# Mutating an antibody Fv against a YcgL domain protein

The target is a YcgL domain-containing protein from Gammaproteobacteria. The site is a largely acidic surface formed by two helical stretches and the neighbouring strands and loops.

Target sequence: MKCTVFKSTRRDYTYLYLRDDLELEDIPEELRQLLGDTAEIMTLELSADRPLAQENVESVIANLETEGYHLQLPPKDDPSGWLDLPSAKETK

Starting Fv: VH: EVQLVESGGGLVQPDGSLRLSCAVSGYSPYPYYVYNWIRQAPGKGLEWVASVPSSGVPLYNPSVKGRITISRDDSKNTFYLQMNSLRAEDTAVYYCARLGGGKYSRGFDVWGQGTLVTVSS VL: DIQLTQSPSSLSASVGDRVTITCRASQSNSLLSLRSLNWYQQKPGKAPKLLIYAASSLQSGVPSRFSGSGSGTDFTLTISSLQPEDFATYYCQQYYNGSWTFGQGTKVEIK

Structure prediction before any mutation:
Amino acid sequence: MKCTVFKSTRRDYTYLYLRDDLELEDIPEELRQLLGDTAEIMTLELSADRPLAQENVESVIANLETEGYHLQLPPKDDPSGWLDLPSAKETK
Amino acid sequence: EVQLVESGGGLVQPDGSLRLSCAVSGYSPYPYYVYNWIRQAPGKGLEWVASVPSSGVPLYNPSVKGRITISRDDSKNTFYLQMNSLRAEDTAVYYCARLGGGKYSRGFDVWGQGTLVTVSS
Amino acid sequence: DIQLTQSPSSLSASVGDRVTITCRASQSNSLLSLRSLNWYQQKPGKAPKLLIYAASSLQSGVPSRFSGSGSGTDFTLTISSLQPEDFATYYCQQYYNGSWTFGQGTKVEIK
């Protein structure tokens, strides 16, 4: 599963994974407005046998295949536990 | 056009096992697709059971997790629902359905006609 | 995690009436996908049929008397002029984070 990762400029520690056949205008307008401007960080090739650092890779793949995107949010209960960017094993 | 046909329903004893099949035929031009199992107990509403997207990473309703396995055999264009440790509440008509094509999720736009599973002692 | 509650559970109406069915999601989430909310019709002894997807988009081949609206947690299916063939049970459905949920259904009876 190939995707592009964008970082929100409006919301800290907030990332959008977008399926490779979609563009940002393809996601819901309300979500685009919530994210504001975004910056492309990287591209990934995801598989179920390659864990992500902070996200369940199976959930990310499911959302990409079902909706076309996945939203990664900062942890609610741990300010020191902000999500890290995908690791080197997530870039394959 | 895509068509779905369920099979493998029938009478089974409590704590027994049953394997349902969904045969897929026809052409779909969009490369991303998700196939689903939905069940309906007599006189009750619809309940999602499981999904398998083209990537092969399955999704399960928590109510059936650990007892039910969805799988696919691309060589036969067939999806399966393996059900174990069956209970009376698993009695239902089981439908297979496709998540519709296009860039966005378009709901379950193709359904089979259903197969009845009866769990009784 | 999302539960969908439909209102009413059943109704009776006459041919030509405007019918409104509501679907409420148990969770208000500003990041909830609105494009995954769908409406289905099911007639006795038949498989469900998709009517509306993405809250308001009409499925091909579905009569224009059916319409969907809503956002956030509150959604509505409207039949502008009820026909005899609209006797059925109607279900809303939503995807959220790896799970599909159906509402409990609304049975529409023609007087």
């Amino acid at each position: 599963m190939k995707c592009t990762v964008f970082k929100s400029t409006r919301r800290d520690y907030t990332y959008l994974y977008l399926r490779d056949d979609l563009e940002l205008e393809d996601i819901p307008e309300e979500l685009r407005q919530l994210l504001g401007d975004t910056a492309e960080i990287m591209t990934l090739e995801l598989s179920a046998d390659r864990p992500l650092a902070q996200e369940n890779v199976e959930s990310v793949i499911a959302n990409l295949e079902t909706e076309g995107y996945h939203l990664q949010l900062p942890p609610k209960d741990d300010p020191s536990g902000w999500l890290d960017l995908p690791s080197a094993k997530e870039t394959k | 056009e895509v068509q779905l046909v369920e099979s493998g329903g029938g009478l089974v004893q409590p704590d027994g096992s049953l394997r349902l099949s969904c045969a897929v035929s026809g052409y779909s031009p969009y490369p991303y697709y998700v196939y689903n199992w939905i069940r309906q107990a007599p006189g009750k509403g619809l309940e999602w059971v499981a999904s398998v997207p083209s990537s092969g990473v399955p999704l399960y309703n928590p109510s059936v997790k650990g007892r039910i396995t969805i799988s696919r055999d691309d060589s036969k264009n067939t999806f399966y629902l393996q059900m174990n440790s069956l209970r009376a509440e698993d009695t239902a008509v089981y439908y297979c359905a496709r998540l519709g094509g296009g860039k966005y999720s378009r709901g379950f736009d193709v359904w089979g006609q259903g197969t009845l599973v009866t769990v009784s002692s | 995690d999302i539960q969908l509650t439909q209102s009413p559970s059943s109704l009776s109406a006459s041919v030509g009436d405007r019918v409104t069915i509501t679907c409420r999601a148990s969770q208000s989430n500003s990041l909830l996908s609105l494009r995954s909310l769908n409406w289905y019709q099911q007639k006795p002894g038949k498989a469900p049929k998709l009517l509306i997807y993405a809250a308001s988009s009409l499925q091909s081949g579905v009569p224009s008397r059916f319409s969907g609206s809503g956002s956030g947690t509150d959604f509505t299916l409207t039949i502008s002029s009820l026909q005899p063939e609209d006797f059925a049970t109607y279900y809303c459905q939503q995807y959220y984070n790896g799970s599909w949920t159906f509402g409990q259904g609304t049975k529409v009876e023609i007087k």

All structures and binding outcomes here are computed, and none has been measured. H: and L: mark the antibody's heavy and light chains, unprefixed residues belong to the target, and numbering is sequential along each chain rather than following an antibody scheme.

At the start, CDR-H2 and CDR-L3 meet the helix running from Glu58 to Glu67. CDR-H1 and CDR-H3 reach the region around Arg19, while CDR-L1 lies against Pro28, Glu30 and Leu34. Each variant is made from, and compared with, the best design so far, called the reference.

## H:K103R and L:L34R

Together, H:K103R and L:L34R are predicted to impair binding. In the reference, H:Lys103 forms a salt bridge with Asp26, rests on Leu22 and hydrogen-bonds to Arg19 through its backbone, while L:Leu34 lies against Glu30. Arginines might seem suited to these acidic neighbours, but the variant has no reliable pose to show what goes wrong.

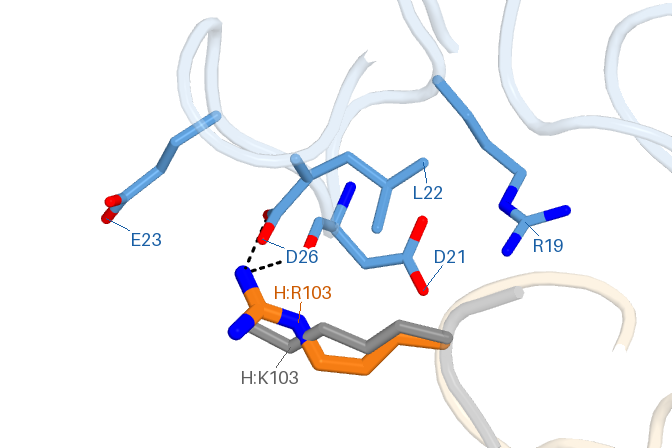
H:K103R near Arg19, Leu22 and Asp26, with the old side chain gray, the new one orange and target residues blue. These views use one predicted model apiece and draw its polar contacts as dashes; the text follows the consensus of the predictions, so the two can differ.

## L:L31I, L:Y95D and L:N97Q

The predicted effect of L:L31I, L:Y95D and L:N97Q is strongly negative. Beforehand, L:Leu31 touches the target's Leu34, L:Tyr95 lies across Asn63, Thr66 and Glu67, and both L:Tyr95 and L:Asn97 hydrogen-bond to Asn63. An aspartate near Glu67 could be repelled, though the new complex is too uncertain to confirm this.

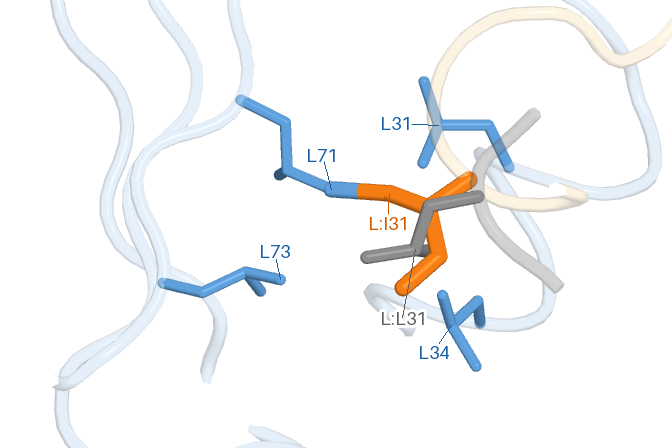
L:L31I beside the target's Leu31, Leu34, Leu71 and Leu73.

## H:L59F, L:R35V and L:Y95Q

Combining H:L59F, L:R35V and L:Y95Q is predicted to be severely damaging. The mutations replace H:Leu59 against Ala62, L:Arg35 against Pro28 and, again, the tyrosine on the helix. No dependable pose emerges, and their contributions cannot be separated.

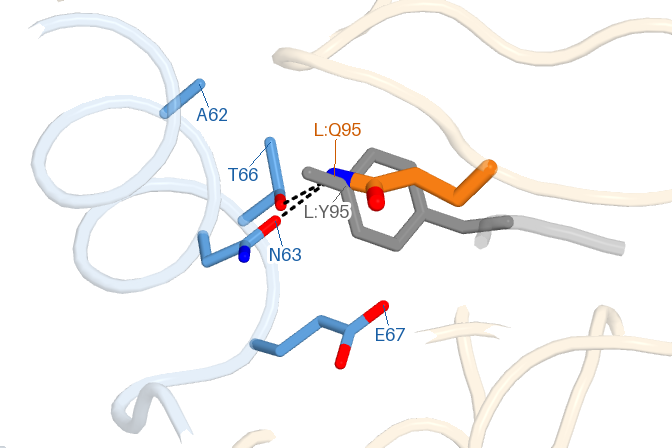
L:Y95Q with Ala62, Asn63, Thr66 and Glu67.

## L:Y95K

On its own, L:Y95K is predicted to impair binding greatly. The Fv can no longer be placed with confidence, even though lysine could in principle pair with Glu67. This part of the helix apparently needs tyrosine's broad ring and hydroxyl more than a complementary charge.

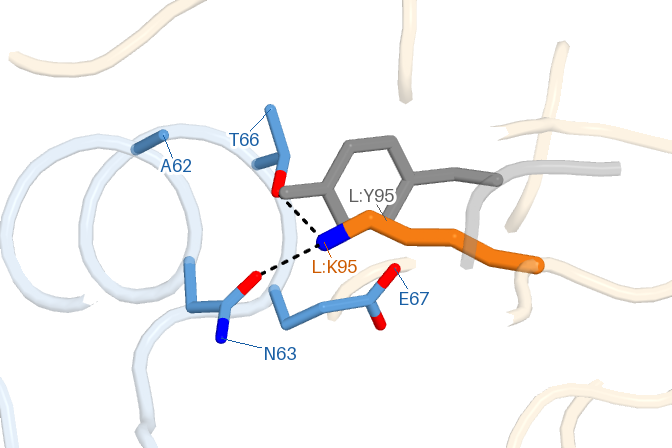
L:Y95K beside Asn63, Thr66 and Glu67.

## H:Y33V

H:Y33V is predicted to be advantageous, and this variant becomes the reference. Neither residue at this CDR-H1 position makes a steady target contact, but H:Lys103 gains a hydrogen bond to the Asp21 backbone. The benefit is presumably indirect, perhaps because a smaller side chain lets the loops settle differently.

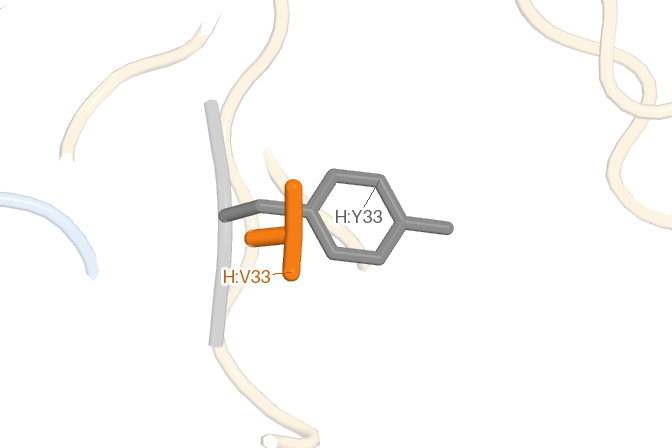
H:Y33V, with no target residue close enough to draw.

## L:L32Y, L:N97H and L:W100H

The set L:L32Y, L:N97H and L:W100H has a negative predicted effect. The backbone of L:Leu32 hydrogen-bonds to Tyr69, whereas the new tyrosine only grazes Leu71. L:His97 loses the bond to Asn63, and L:His100 keeps little of tryptophan's packing on Thr66. Gains elsewhere, including a salt bridge from H:Lys103 to Asp26, apparently do not compensate.

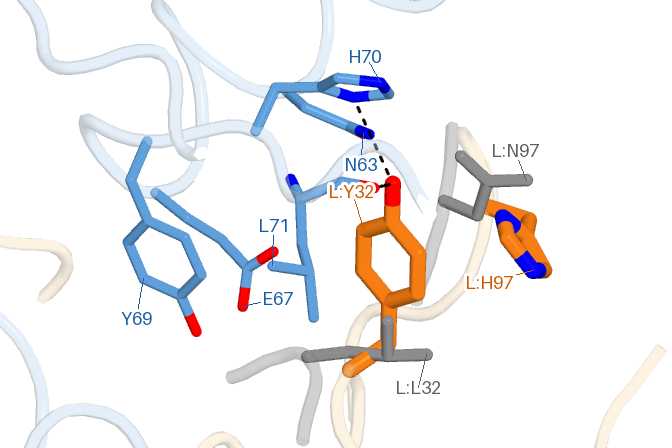
L:L32Y and L:N97H with Asn63, Tyr69 and Leu71.

## H:Y30P, H:Y32E and L:S36A

H:Y30P, H:Y32E and L:S36A are predicted to be highly damaging. In the reference, H:Tyr30 hydrogen-bonds to Arg19 and Asp21, H:Tyr32 bonds to Asp20 while covering Met1, Arg19 and Asp21, and L:Ser36 brushes Glu67. None of the replacements holds a contact, and the pose shifts. Removing both rings and bringing a carboxylate toward an acidic loop is a plausible cause.

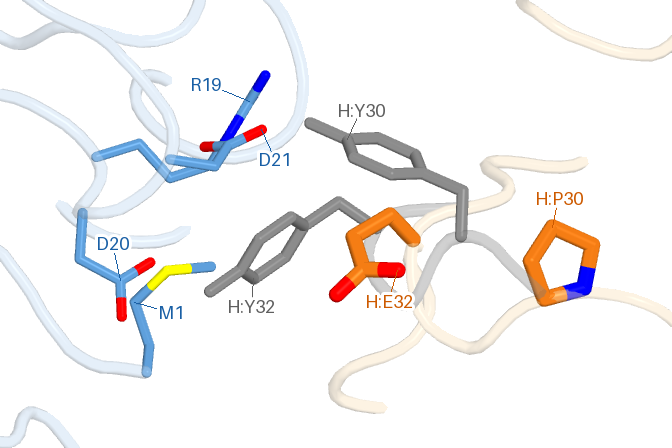
H:Y32E and H:Y30P near Met1, Arg19, Asp20 and Asp21.

## L:S36E

L:S36E is predicted to impair binding. A marginal contact with Glu67 gives way to an equally faint one with Pro28, while H:Tyr30 loses its hydrogen bonds to Arg19 and Asp21, and H:Ser54 loses one to Glu65. Extra negative charge may unsettle the Fv on this acidic surface.

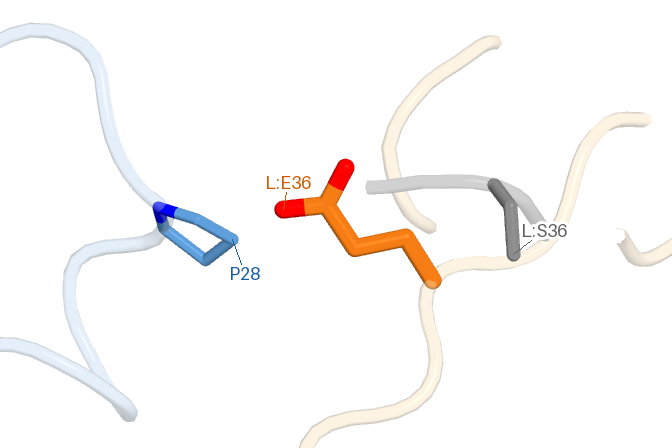
L:S36E near Pro28, with the old binder laid onto the new pose.

## H:P53L, H:S55A and H:G100R

H:P53L, H:S55A and H:G100R are predicted to improve binding, and all are carried forward. Where proline touches only Glu65, H:Leu53 also reaches Ile61 and Ala62, a nonpolar patch suited to leucine. H:Ala55 gives up serine's side-chain bond to Glu65 but keeps the backbone one. H:Arg100, like the glycine before it, has no steady contact.

Elsewhere, the H:Gly102 backbone gains a bond to Arg19 as the CDR-H1 tyrosines lose hydrogen bonds. The leucine's packing is an attractive explanation, but it is not tested alone.

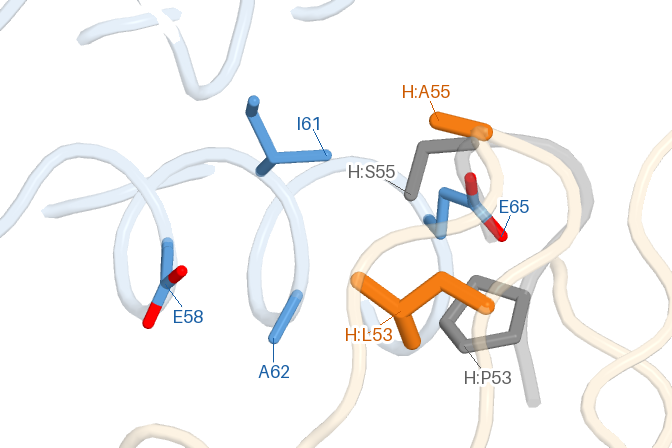
H:P53L and H:S55A with Glu58, Ile61, Ala62 and Glu65.

## H:Y32E, H:L59S and H:Y104W

For H:Y32E, H:L59S and H:Y104W, the predicted effect is negative. The packing of H:Tyr32 on Met1, Arg19 and Glu65 is exchanged for a carboxylate close to Glu65, probably a repulsive arrangement. H:Ser59 loses leucine's light touch on Glu58 and Ala62. H:Trp104 rests on Asp26 instead of skimming Thr66 and Glu67, but any benefit is hidden in the combination.

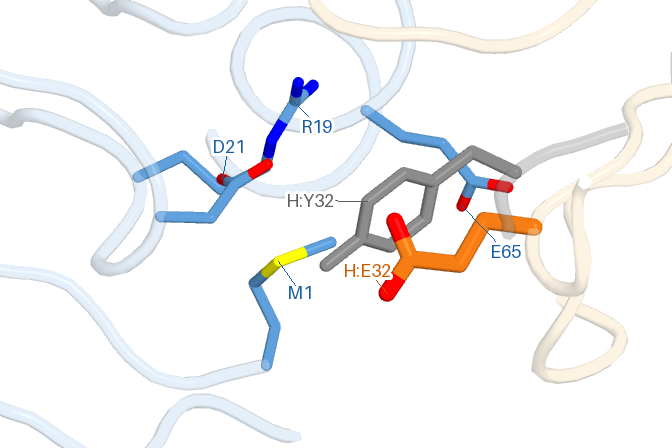
H:Y32E among Met1, Arg19, Asp21 and Glu65.

## L:G98L

The single mutation L:G98L is predicted to be very damaging. Glycine sits at the edge of contact with Ala62 and Asn63, whereas leucine packs against Ser59 in a shifted pose. Despite new polar contacts elsewhere, CDR-H3 loses its main-chain bonds from H:Gly102 to Glu65 and Gly68 and from H:Ser105 to Thr66. Glycine's small size or flexibility probably lets the helix seat properly.

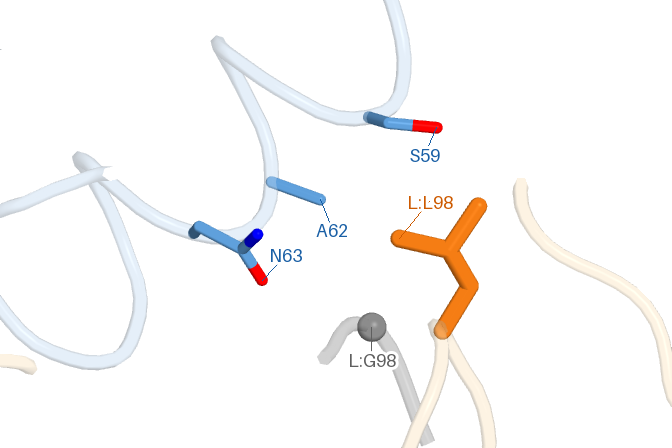
L:G98L next to Ser59, Ala62 and Asn63.

## L:R35S and L:Y95F

Pairing L:R35S with L:Y95F is predicted to impair binding severely. By now, L:Tyr95 hydrogen-bonds to Asn63 and Thr66 and to the backbone of Ala62 and Asn63. Phenylalanine still lies on Thr66 and Glu67 but makes none of these bonds, and the pose moves. This suggests that the hydroxyl matters, although L:Ser35 also loses arginine's contact with Pro28.

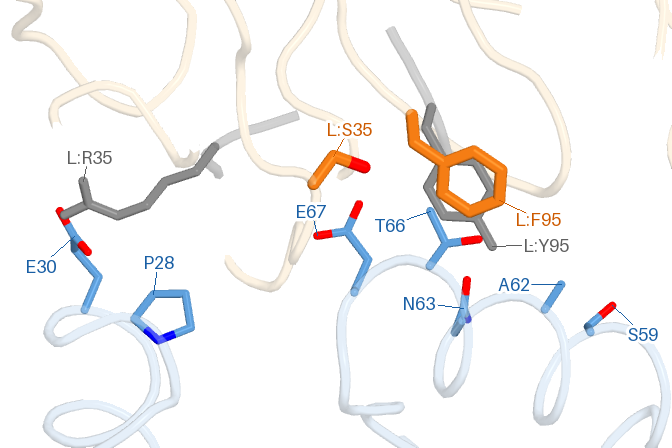
L:Y95F and L:R35S with Pro28, Asn63, Thr66 and Glu67.

## H:P58A, L:L32F and L:Y95R

With H:P58A, L:L32F and L:Y95R, the predicted effect is strongly negative. L:Arg95 bonds to Asn63 and Thr66 but lacks tyrosine's packing and its bonds to the target backbone. L:Phe32 loses leucine's contact with Leu71, and H:Ala58 loses proline's faint one with Glu58. Polar contacts alone seem a poor substitute for L:Tyr95, though the other mutations may contribute.

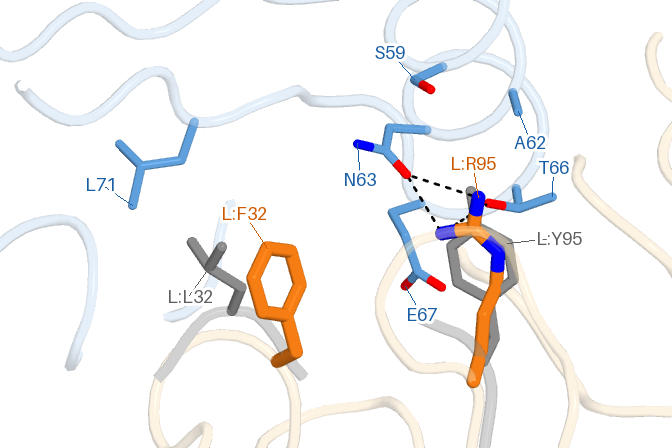
L:Y95R and L:L32F with Asn63, Thr66, Glu67 and Leu71.

## H:R106T and H:D109A

The predicted effect of H:R106T with H:D109A is positive, giving a new reference. H:Thr106 packs against Thr66 and Glu67, where arginine has no steady contact, and heavy position 109 has none before or after. H:Tyr104 gains contact with Pro28 and a main-chain bond to Glu67, while H:Gly102 releases Glu65 and Gly68. H:Tyr32 also regains its bond to Asp20. The pair appears to reseat CDR-H3, with compact threonine fitting against the helix end.

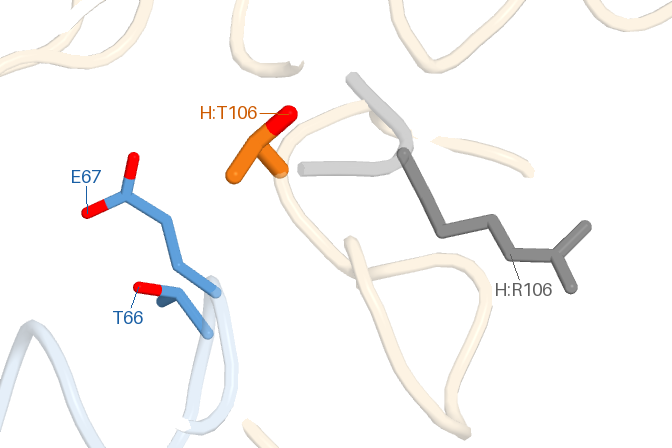
H:R106T beside Thr66 and Glu67.

## H:L99Y

H:L99Y is predicted to be damaging. Tyrosine packs against Thr66, which leucine hardly reaches, but H:Tyr104 loses its contact with Pro28 and its bonds to the Asp26 and Glu67 backbones. The larger ring seems to gain local contact at the expense of the rest of CDR-H3.

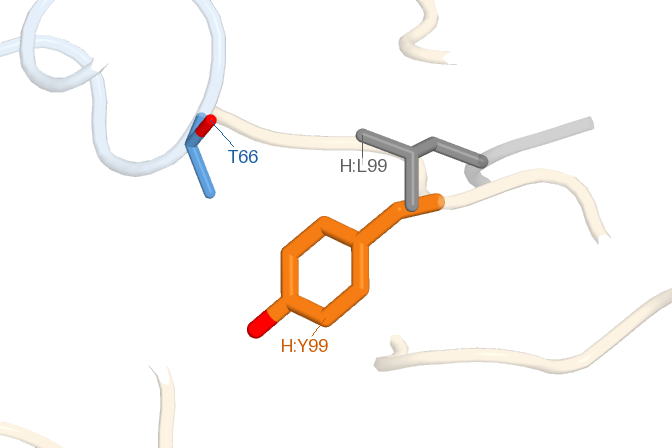
H:L99Y next to Thr66.

## L:R35I

L:R35I is predicted to be tolerated, with essentially no change, so the reference keeps arginine. Isoleucine preserves the contact with Pro28, loses the salt bridge to Glu30 and adds packing on Glu67 and Tyr69. The extra packing may roughly repay the lost charge pair.

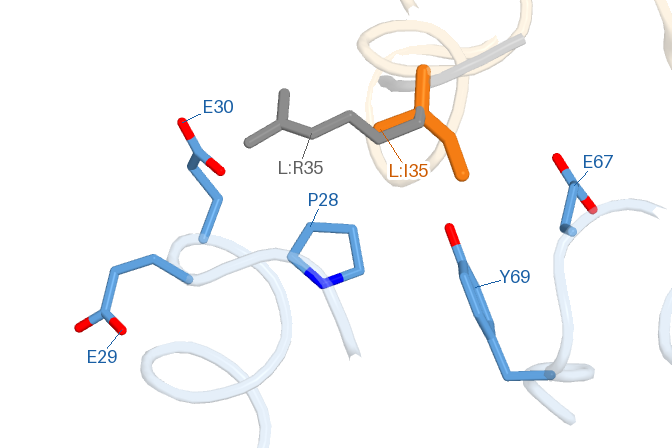
L:R35I among Pro28, Glu30, Glu67 and Tyr69.

## H:L53P and H:S54D

H:L53P and H:S54D together are predicted to impair binding greatly. The restored proline keeps Glu65 but loses Ile61 and Ala62. H:Asp54 retains the backbone bond to Glu65 while bringing a like charge near it. The pose shifts, and CDR-H3 loses bonds to Arg19 and Glu67. Lost packing, repulsion or both could be responsible.

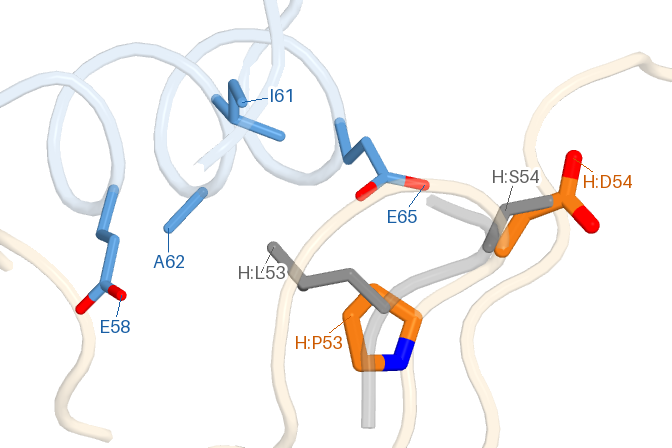
H:L53P and H:S54D with Ile61, Ala62 and Glu65.

## The final design

The best design carries H:Y33V, H:P53L, H:S55A, H:G100R, H:R106T and H:D109A, with the light chain unchanged. It is predicted to bind far better than the start, and its interface is modelled with confidence.

Final Fv: VH: EVQLVESGGGLVQPDGSLRLSCAVSGYSPYPYVVYNWIRQAPGKGLEWVASVLSAGVPLYNPSVKGRITISRDDSKNTFYLQMNSLRAEDTAVYYCARLRGGKYSTGFAVWGQGTLVTVSS VL: DIQLTQSPSSLSASVGDRVTITCRASQSNSLLSLRSLNWYQQKPGKAPKLLIYAASSLQSGVPSRFSGSGSGTDFTLTISSLQPEDFATYYCQQYYNGSWTFGQGTKVEIK

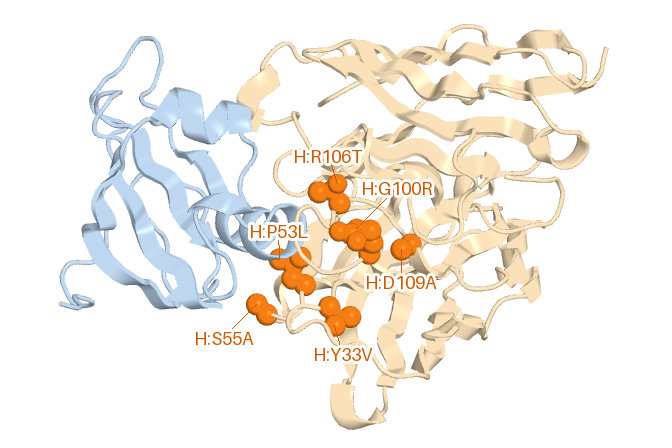
The final complex, with the target pale blue, the binder pale orange and the side chains that differ from the start as orange spheres.

## What this target wants

The predictions favor a close fit along the Glu58 to Glu67 helix. The clearest preference is for L:Tyr95, which combines ring packing with hydrogen bonds around Asn63 and Thr66; every variant replacing it fares far worse, although only lysine is tested alone. Nearby, the favored design keeps L:Asn97 on Asn63, L:Trp100 on Thr66 and the small L:Gly98. Combined mutations support a hydrophobic H:Leu53 against Ile61 and Ala62 and a compact H:Thr106 at the helix end.

Around this core, the models favor aromatic H:Tyr32 by Met1 and Arg19, positive H:Lys103 by Asp26, and either arginine or isoleucine at light position 35 to cover Pro28. They disfavor new acidic side chains facing the site, and added bulk at light position 98 or heavy position 99, where a new contact comes with the loss of CDR-H3 hydrogen bonds to the target backbone.